Mutational analysis of a nanobody designed against 8-oxo-dGTP diphosphatase

The target was 8-oxo-dGTP diphosphatase, an enzyme that hydrolyzes an oxidized nucleotide and so keeps it out of DNA. The site consisted of loops, adjoining strand residues and the edge of a helix.

Target sequence: MKVIKVVAAIIHEDHKILIAKRNYGEFDGLFEFPGGKVEPGETGEEAIVREIQEEMHVDIAVERFYTNVQYDYPTFHLDMDCYLCHLEDHHLKLDAHSEVKWIDHDDPSIKWCPADTFVINTLIERGF

Starting nanobody (VHH) sequence: EVQLVESGGGLVQAGGSLRLSCVASGIILRKYITAWYRQPPGNERDWVATIYDERINYADSVKGRFTVSRDNAKNTLYLQMNSLEPEDTATYYCWDGISPIWGQGTLVTVSS

Structure prediction before any mutation:
């Protein structure tokens, strides 16, 4: 099974975190922590900054590594490193997502991409 | 304890139709993210369609030809396949992304 290395941003502000609804692909309409594939020659931190700039047109600062998720999708294995980040500006333009939400708790109305359920569960476990 | 069982595969001529079924036990399909995947002979698995709540996402290669539906009373997911092409020949699998689990698959062969 091929492995796809991705990074995701846990962007936090005022005790809330940013989540985004995908606007494409198999999981169109499901929420995720925004991010994308690591490109050859990039560190994970470089990749997440680039991905957020590409997808949302904002600068973020990476604070630290938060968690890793390993998940078997039917066509690939996901290897996802998640980083705690904060916004350096607030002028979001959404190219890959149909909406964003700032949440301070999980609730049943939020439908998560399967792998991202592990990220939200870790956030809850650690005192989100 | 959780199982997905596919059925309804068979041999069909190009242009024909088939309906596949996936019967679930141990989970309530309506509350889960479920999908159809297919594996053509000698090739890797391909995504076909995903359903969650009332939303259905289709792969471009099947849009307009395939329809997913769910019978909540029978806890069964369906794939209606119309206008079948030889390229649709594959073993079709039902998948649940929360458990996660696979069915054993049902073979569809489309002859020209």
């Amino acid at each position: 099974m091929k492995v796809i290395k991705v990074v995701a941003a846990i962007i936090h502000e005022d005790h809330k975190i940013l989540i985004a609804k995908r606007n494409y692909g198999e999981f169109d309409g499901l929420f995720e922590f925004p991010g994308g594939k690591v490109e050859p020659g990039e560190t994970g931190e470089e990749a997440i900054v680039r991905e957020i700039q590409e997808e949302m047109h904002v600068d973020i600062a990476v604070e630290r590594f938060y968690t890793n998720v390993q998940y078997d999708y039917p066509t690939f294995h996901l290897d996802m490193d998640c980083y705690l980040c904060h916004l350096e500006d607030h002028h979001l333009k959404l190219d890959a997502h149909s909406e964003v939400k700032w949440i301070d708790h999980d609730d049943p109305s939020i439908k998560w991409c399967p792998a991202d359920t592990f990220v939200i569960n870790t956030l809850i476990e650690r005192g989100f | 304890e959780v199982q997905l069982v596919e059925s309804g595969g068979g041999l069909v001529q190009a242009g024909g139709s088939l309906r596949l079924s996936c019967v679930a036990s141990g989970i309530i399909l309506r509350k889960y993210i479920t999908a159809w995947y297919r594996q053509p002979p000698g090739n890797e698995r391909d995504w076909v369609a995903t359903i969650y709540d009332e939303r259905i996402n289709y792969a471009d290669s099947v849009k307009g030809r395939f329809t997913v539906s769910r019978d909540n009373a029978k806890n069964t997911l369906y794939l209606q396949m119309n206008s079948l092409e030889p390229e649709d020949t594959a073993t079709y699998y039902c998948w649940d992304g929360i458990s996660p689990i696979w069915g054993q698959g049902t073979l569809v062969t489309v002859s020209s």

Residues were numbered sequentially along each chain, without an antibody numbering scheme. The site spanned target Gly25 to Leu30, Tyr71 to Thr75 and Lys111 to Pro114. All structures and effects on binding came from computation, and none was measured experimentally. Each mutant of the binder was made from, and compared with, the best design at that point, termed the parent sequence.

1. For Trp95Phe, in CDR3, predicted binding was greatly weakened relative to the parent sequence. The tryptophan had rested against target Phe27, Tyr71, Tyr73 and Pro74, whereas the mutant could not be placed reliably on the target. The broad indole probably suited this ring-rich patch in a way that a phenyl group did not.

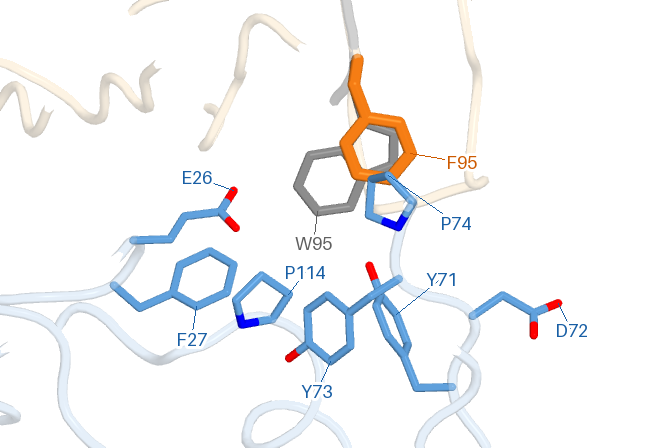
Trp95Phe overlaid on the parent pose, with the old side chain in gray, the new one in orange and target residues, including Phe27, Tyr71, Tyr73 and Pro74, in blue. Each close-up shows one of several predicted models, with close polar atoms joined by dashes; the discussion ignores those that don't recur across predictions.

2. The CDR3 mutant Pro100Gln was predicted to bind the target better. Glutamine preserved the proline's contact with target Tyr71 and added a hydrogen bond to the backbone of target Asp72, which a proline side chain cannot form. This gain apparently outweighed losses elsewhere, including the bond from binder Arg45 to the backbone of target Pro74. The mutation was carried forward.

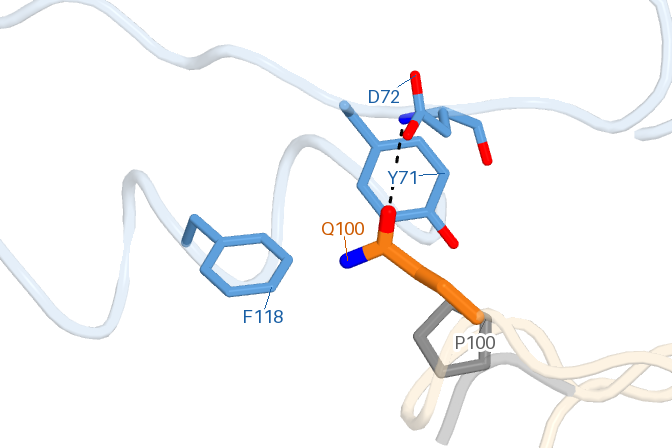
Pro100Gln beside target Tyr71, Asp72 and Phe118.

3. The modelled effect of combining Tyr52Arg, Asp53Ser, Arg55Lys and Asn57Tyr in CDR2 was strongly detrimental. In the parent sequence, binder Tyr52, Arg55 and Asn57 had each hydrogen-bonded to the backbone of target Asp28, Arg55 had also paired with its carboxylate, and binder Asp53 had touched target Lys111. No dependable binding orientation emerged for the mutant. Disruption of this polar network was a likely cause, although no single mutation could be blamed.

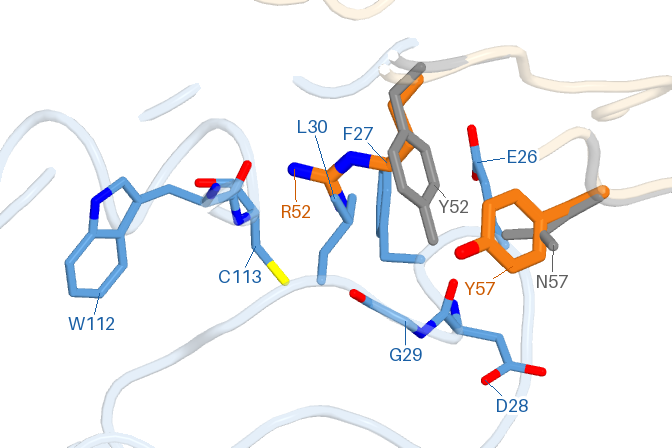
Tyr52Arg and Asn57Tyr overlaid on the parent pose, with target Glu26 to Leu30, Trp112 and Cys113.

4. With the parent sequence as the baseline, Gln100Ile in CDR3 lowered predicted affinity. Isoleucine lay against target Tyr71 and Asp72, but its hydrocarbon side chain could not hydrogen-bond to the Asp72 backbone. The decline came despite recovery of the bond between binder Arg45 and target Pro74, suggesting that the value of glutamine lay in its amide.

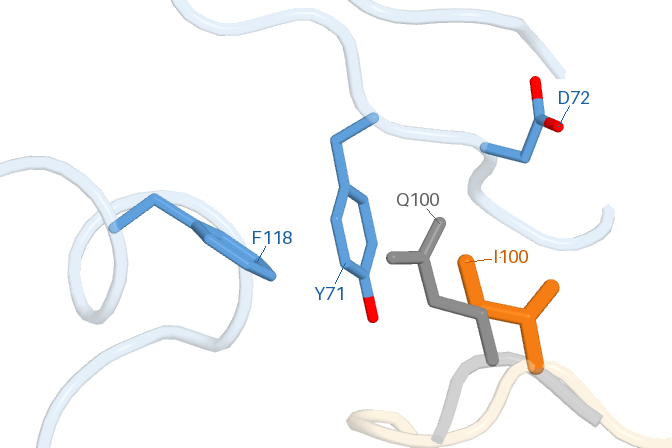
Gln100Ile beside target Tyr71, Asp72 and Phe118.

5. The CDR3 mutant Gly97Ala outperformed the parent sequence in computed binding. The backbone at this position kept its hydrogen bond to target Tyr71, and the new methyl group reached target Pro114. Binder Trp47 and Thr50 also gained packing against target Gly25 and Glu26, respectively. Alanine probably filled a small gap and may have stiffened the loop. It was retained.

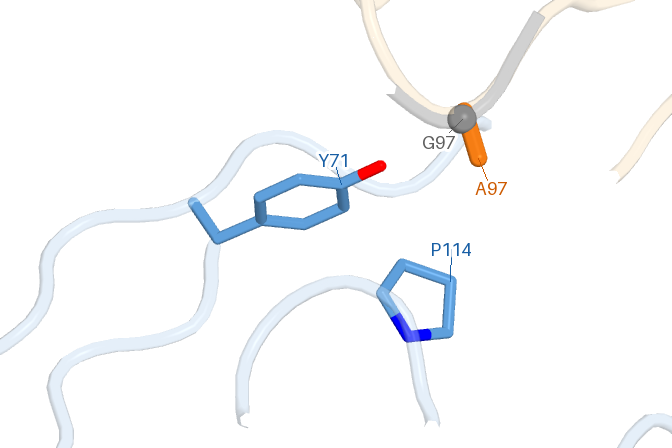
Gly97Ala with target Tyr71 and Pro114.

6. Glu54Asp was introduced into CDR2, and the predicted outcome for binding was an improvement. Neither acidic residue made a persistent contact with the target, so direct interactions did not explain the result. Binder Tyr32, however, gained hydrogen bonds to the backbone of target Trp112 and Cys113 and packing against Pro114, which suggested an indirect effect on the neighboring CDR1. This mutant became the parent sequence.

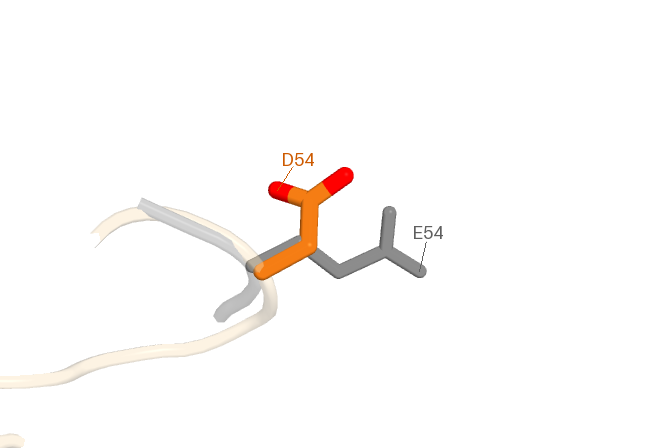
Glu54Asp, with no target residue near enough to be drawn.

7. For the combination of Tyr32His and Ala35Leu in CDR1, Arg55Ile in CDR2 and Ile98Gln in CDR3, predicted binding was improved relative to the parent sequence. Binder Leu35 reached target Phe27, where alanine had only grazed Glu26. Binder Ile55 met target Leu30 in place of arginine's contacts with Asp28. Binder His32 lost the tyrosine's contacts, and Gln98 merely brushed target Tyr71. Elsewhere, binder Asp54 formed a salt bridge with target Lys111 and binder Thr50 bonded to the backbone of target Glu26, while binder Arg45 and Trp47 lost hydrogen bonds. Better nonpolar coverage of target Phe27 and Leu30 was a plausible explanation, but the mutations were not tested separately. All four were carried forward.

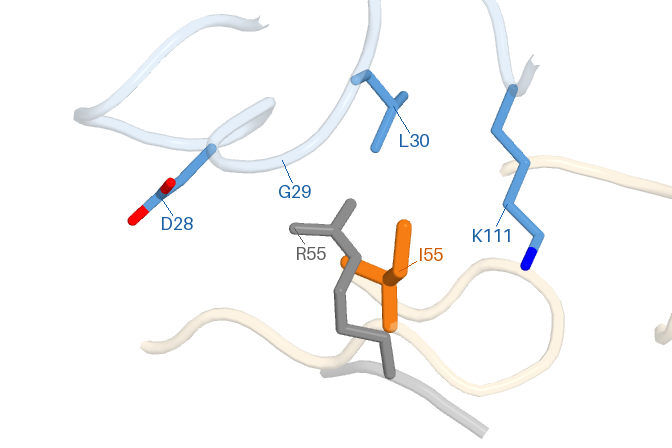
Arg55Ile with target Asp28, Gly29, Leu30 and Lys111.

8. The CDR2 mutant Thr50Ile was expected to bind the target less well. The threonine's hydrogen bond to the backbone of target Glu26 gave way to packing against Glu26 and Phe27. Binder Ile33 and Leu35 both lost contact with target Phe27, and Ile33 also parted from target Leu30. The larger side chain thus appeared to sacrifice a useful hydroxyl while displacing its neighbors.

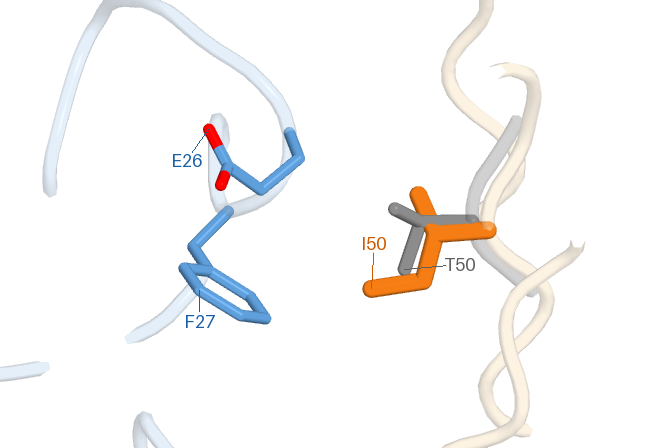
Thr50Ile beside target Glu26 and Phe27.

9. The computed effect of Leu35Phe, in CDR1, on binding was detrimental. Phenylalanine still touched target Phe27, but binder Ile33 lost its contacts with target Phe27 and Leu30, and binder Ile55 also lost Leu30. The rigid ring was probably too bulky to share this surface with the surrounding aliphatic residues.

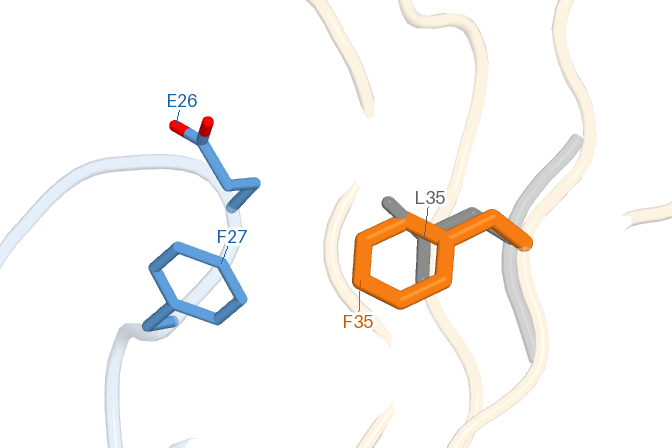
Leu35Phe beside target Glu26 and Phe27.

10. Against the parent sequence, Asn57His in CDR2 lowered modelled affinity. Asparagine had hydrogen-bonded to the backbone of target Glu26 and Asp28. Histidine kept only the interactions with Asp28, and binder Ile55 lost contact with target Leu30. The compact amide seemed better shaped than an imidazole to bridge this loop.

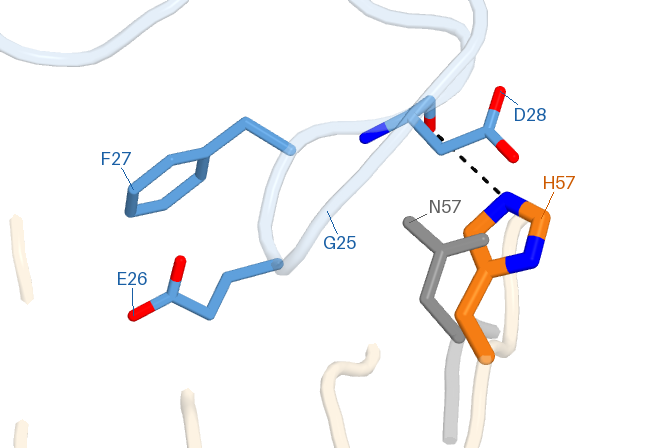
Asn57His with target Gly25 to Asp28.

11. The CDR2 mutant Tyr52Asn fell far short of the parent sequence in predicted binding. Tyrosine had lain against target Leu30 and Lys111, whereas asparagine reached only Leu30. The salt bridge from binder Asp54 to target Lys111 disappeared, as did the packing of binder Ile33 against target Phe27 and Leu30. The aromatic ring may have held the lysine in place and supported the adjacent nonpolar contacts.

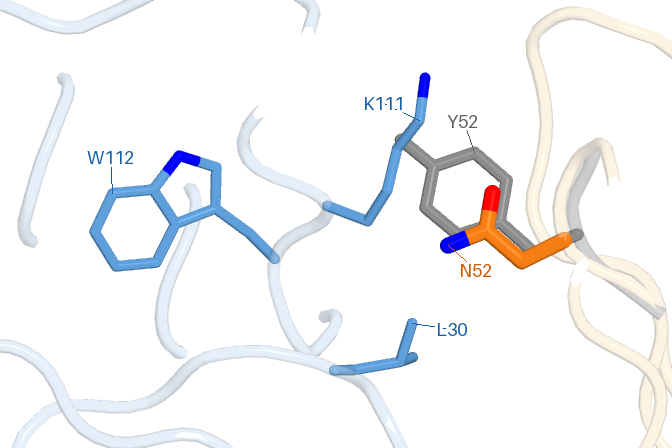
Tyr52Asn with target Leu30, Lys111 and Trp112.

12. Trp95Ile was introduced into CDR3, and computed binding declined. Isoleucine retained contact with target Pro74 but no longer reached Tyr71 or Tyr73, and a regained hydrogen bond from binder Arg45 did not compensate. Together with the phenylalanine mutant, this suggested that hydrophobicity alone could not replace the extent and shape of the indole.

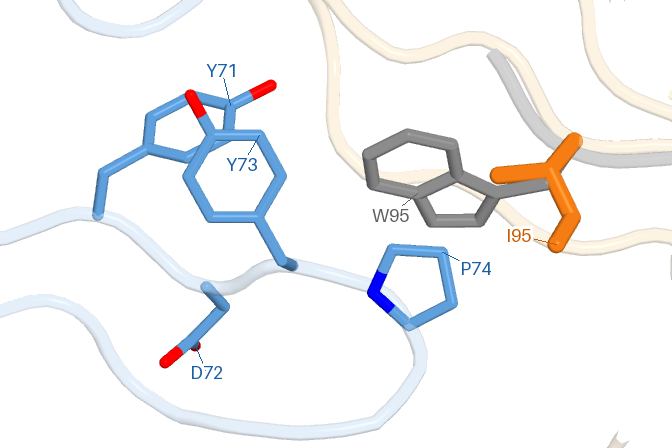
Trp95Ile with target Tyr71 to Pro74.

13. For Ala97Met, in CDR3, predicted binding was weakened relative to the parent sequence. Methionine kept alanine's interactions and added packing against target Tyr71, Tyr73 and Pro74. However, binder Ile33 and Leu35 lost contact with target Phe27, and Ile33 with target Leu30. The long side chain probably gained its local contacts at the expense of the fit elsewhere.

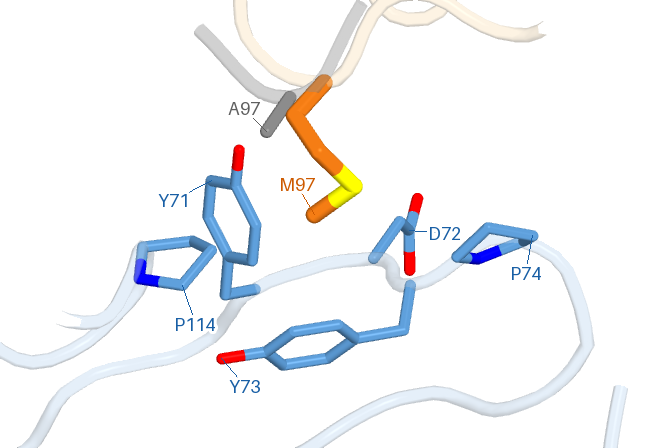
Ala97Met with target Tyr71 to Pro74 and Pro114.

14. The mutant carrying Ile33Val in CDR1, Asp54His and Asn57Thr in CDR2 and Ala97Asn in CDR3 was predicted to bind much less well. Valine fell short of target Leu30, histidine gave up the salt bridge to target Lys111, and threonine bonded to the backbone of target Asp28 but not Glu26. Binder Asn97 preserved alanine's contacts. The separate losses may have accumulated, but their shares could not be resolved.

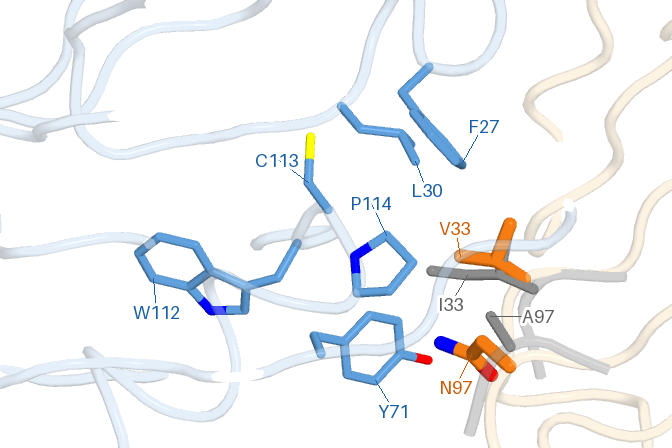
Ile33Val and Ala97Asn with target residues including Phe27, Leu30, Tyr71 and Pro114.

15. The modelled effect of Tyr52Lys, in CDR2, on binding was unfavorable. Lysine maintained contact with target Leu30 but not Lys111. Binder Asp54 again lost its salt bridge, and binder Ile33 its packing against target Phae27 and Leu30. The long aliphatic stem may have replaced part of the ring's surface, which would fit a smaller decline than with asparagine.

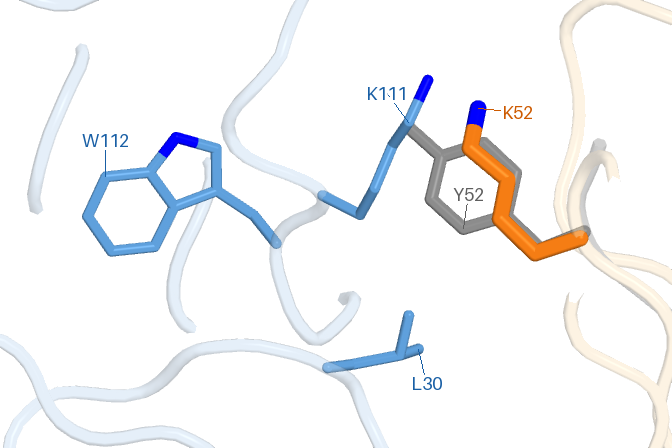
Tyr52Lys with target Leu30, Lys111 and Trp112.

16. With the parent sequence as the baseline, Leu35Lys in CDR1, Asp54Asn and Ile55Phe in CDR2 and Trp95Tyr in CDR3 together sharply lowered predicted affinity. The modelled complex was too uncertain for new contacts to be assigned. The set put a charge where leucine had met target Phe27, neutralized the partner of target Lys111, enlarged the residue facing target Leu30 and removed the indole. Any of these could have contributed.

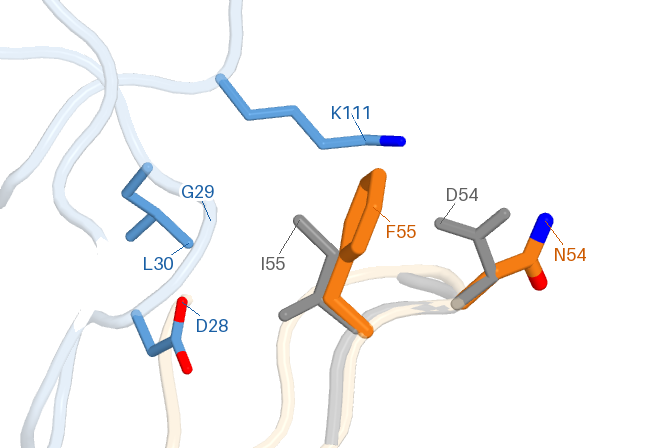
Ile55Phe and Asp54Asn overlaid on the parent pose, with target Asp28, Gly29, Leu30 and Lys111.

17. The CDR2 mutant Tyr52Glu markedly underperformed the parent sequence in computed binding. Glutamate touched target Lys111 without forming a salt bridge and lost contact with target Leu30. Binder Ile33 and Asp54 lost the same interactions as in the other single mutants at this position. A complementary charge was apparently no substitute for a ring spanning both target residues.

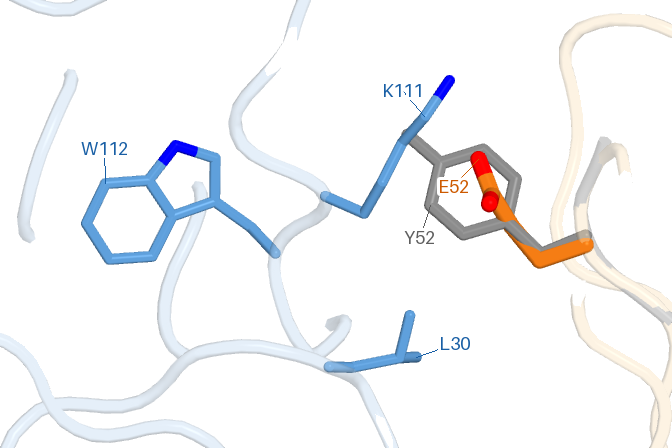
Tyr52Glu with target Leu30, Lys111 and Trp112.

The best design was mutant 7, which was predicted to bind far better than the starting nanobody and had a confidently modelled interface. It carried Tyr32His, Ala35Leu, Glu54Asp, Arg55Ile, Gly97Ala, Ile98Gln and Pro100Gln.

Final sequence: EVQLVESGGGLVQAGGSLRLSCVASGIILRKHITLWYRQPPGNERDWVATIYDDIINYADSVKGRFTVSRDNAKNTLYLQMNSLEPEDTATYYCWDAQSQIWGQGTLVTVSS

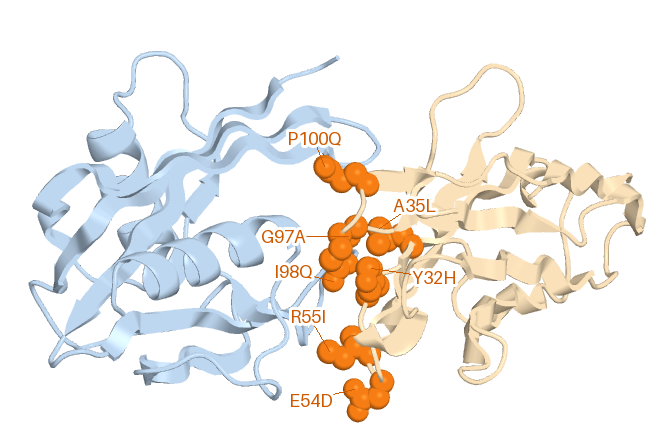
The final complex, with the target in pale blue, the binder in pale orange and side chains that differ from the start as orange spheres.

Overall, the predictions favored a binder that combined closely fitted nonpolar side chains with hydrogen bonds to the target backbone. In CDR3, they favored tryptophan at position 95 over target Tyr71, Tyr73 and Pro74, a small alanine at 97 against target Pro114, and glutamine at 100 bonded to the backbone of target Asp72. Binder framework residues Tyr37, Trp47 and Trp102 added aromatic contacts but were not varied.

In CDR2, the predictions favored tyrosine at position 52 across target Leu30 and Lys111, with the small polar Thr50 and Asn57 bonded to the backbone of the target's Glu26 loop. Aspartate was preferred to glutamate at 54 and, like binder Asp53, ultimately paired with target Lys111. The binder's aliphatic Ile33, Leu35 and Ile55 covered target Phe27 and Leu30, although positions 33 and 55 were changed only in combinations. The changes to avoid, on these predictions, were replacing binder Tyr52 or Trp95, exchanging backbone-binding polar groups for hydrocarbon, and adding further bulk at 35 or 97, which cost packing against target Phe27 and Leu30.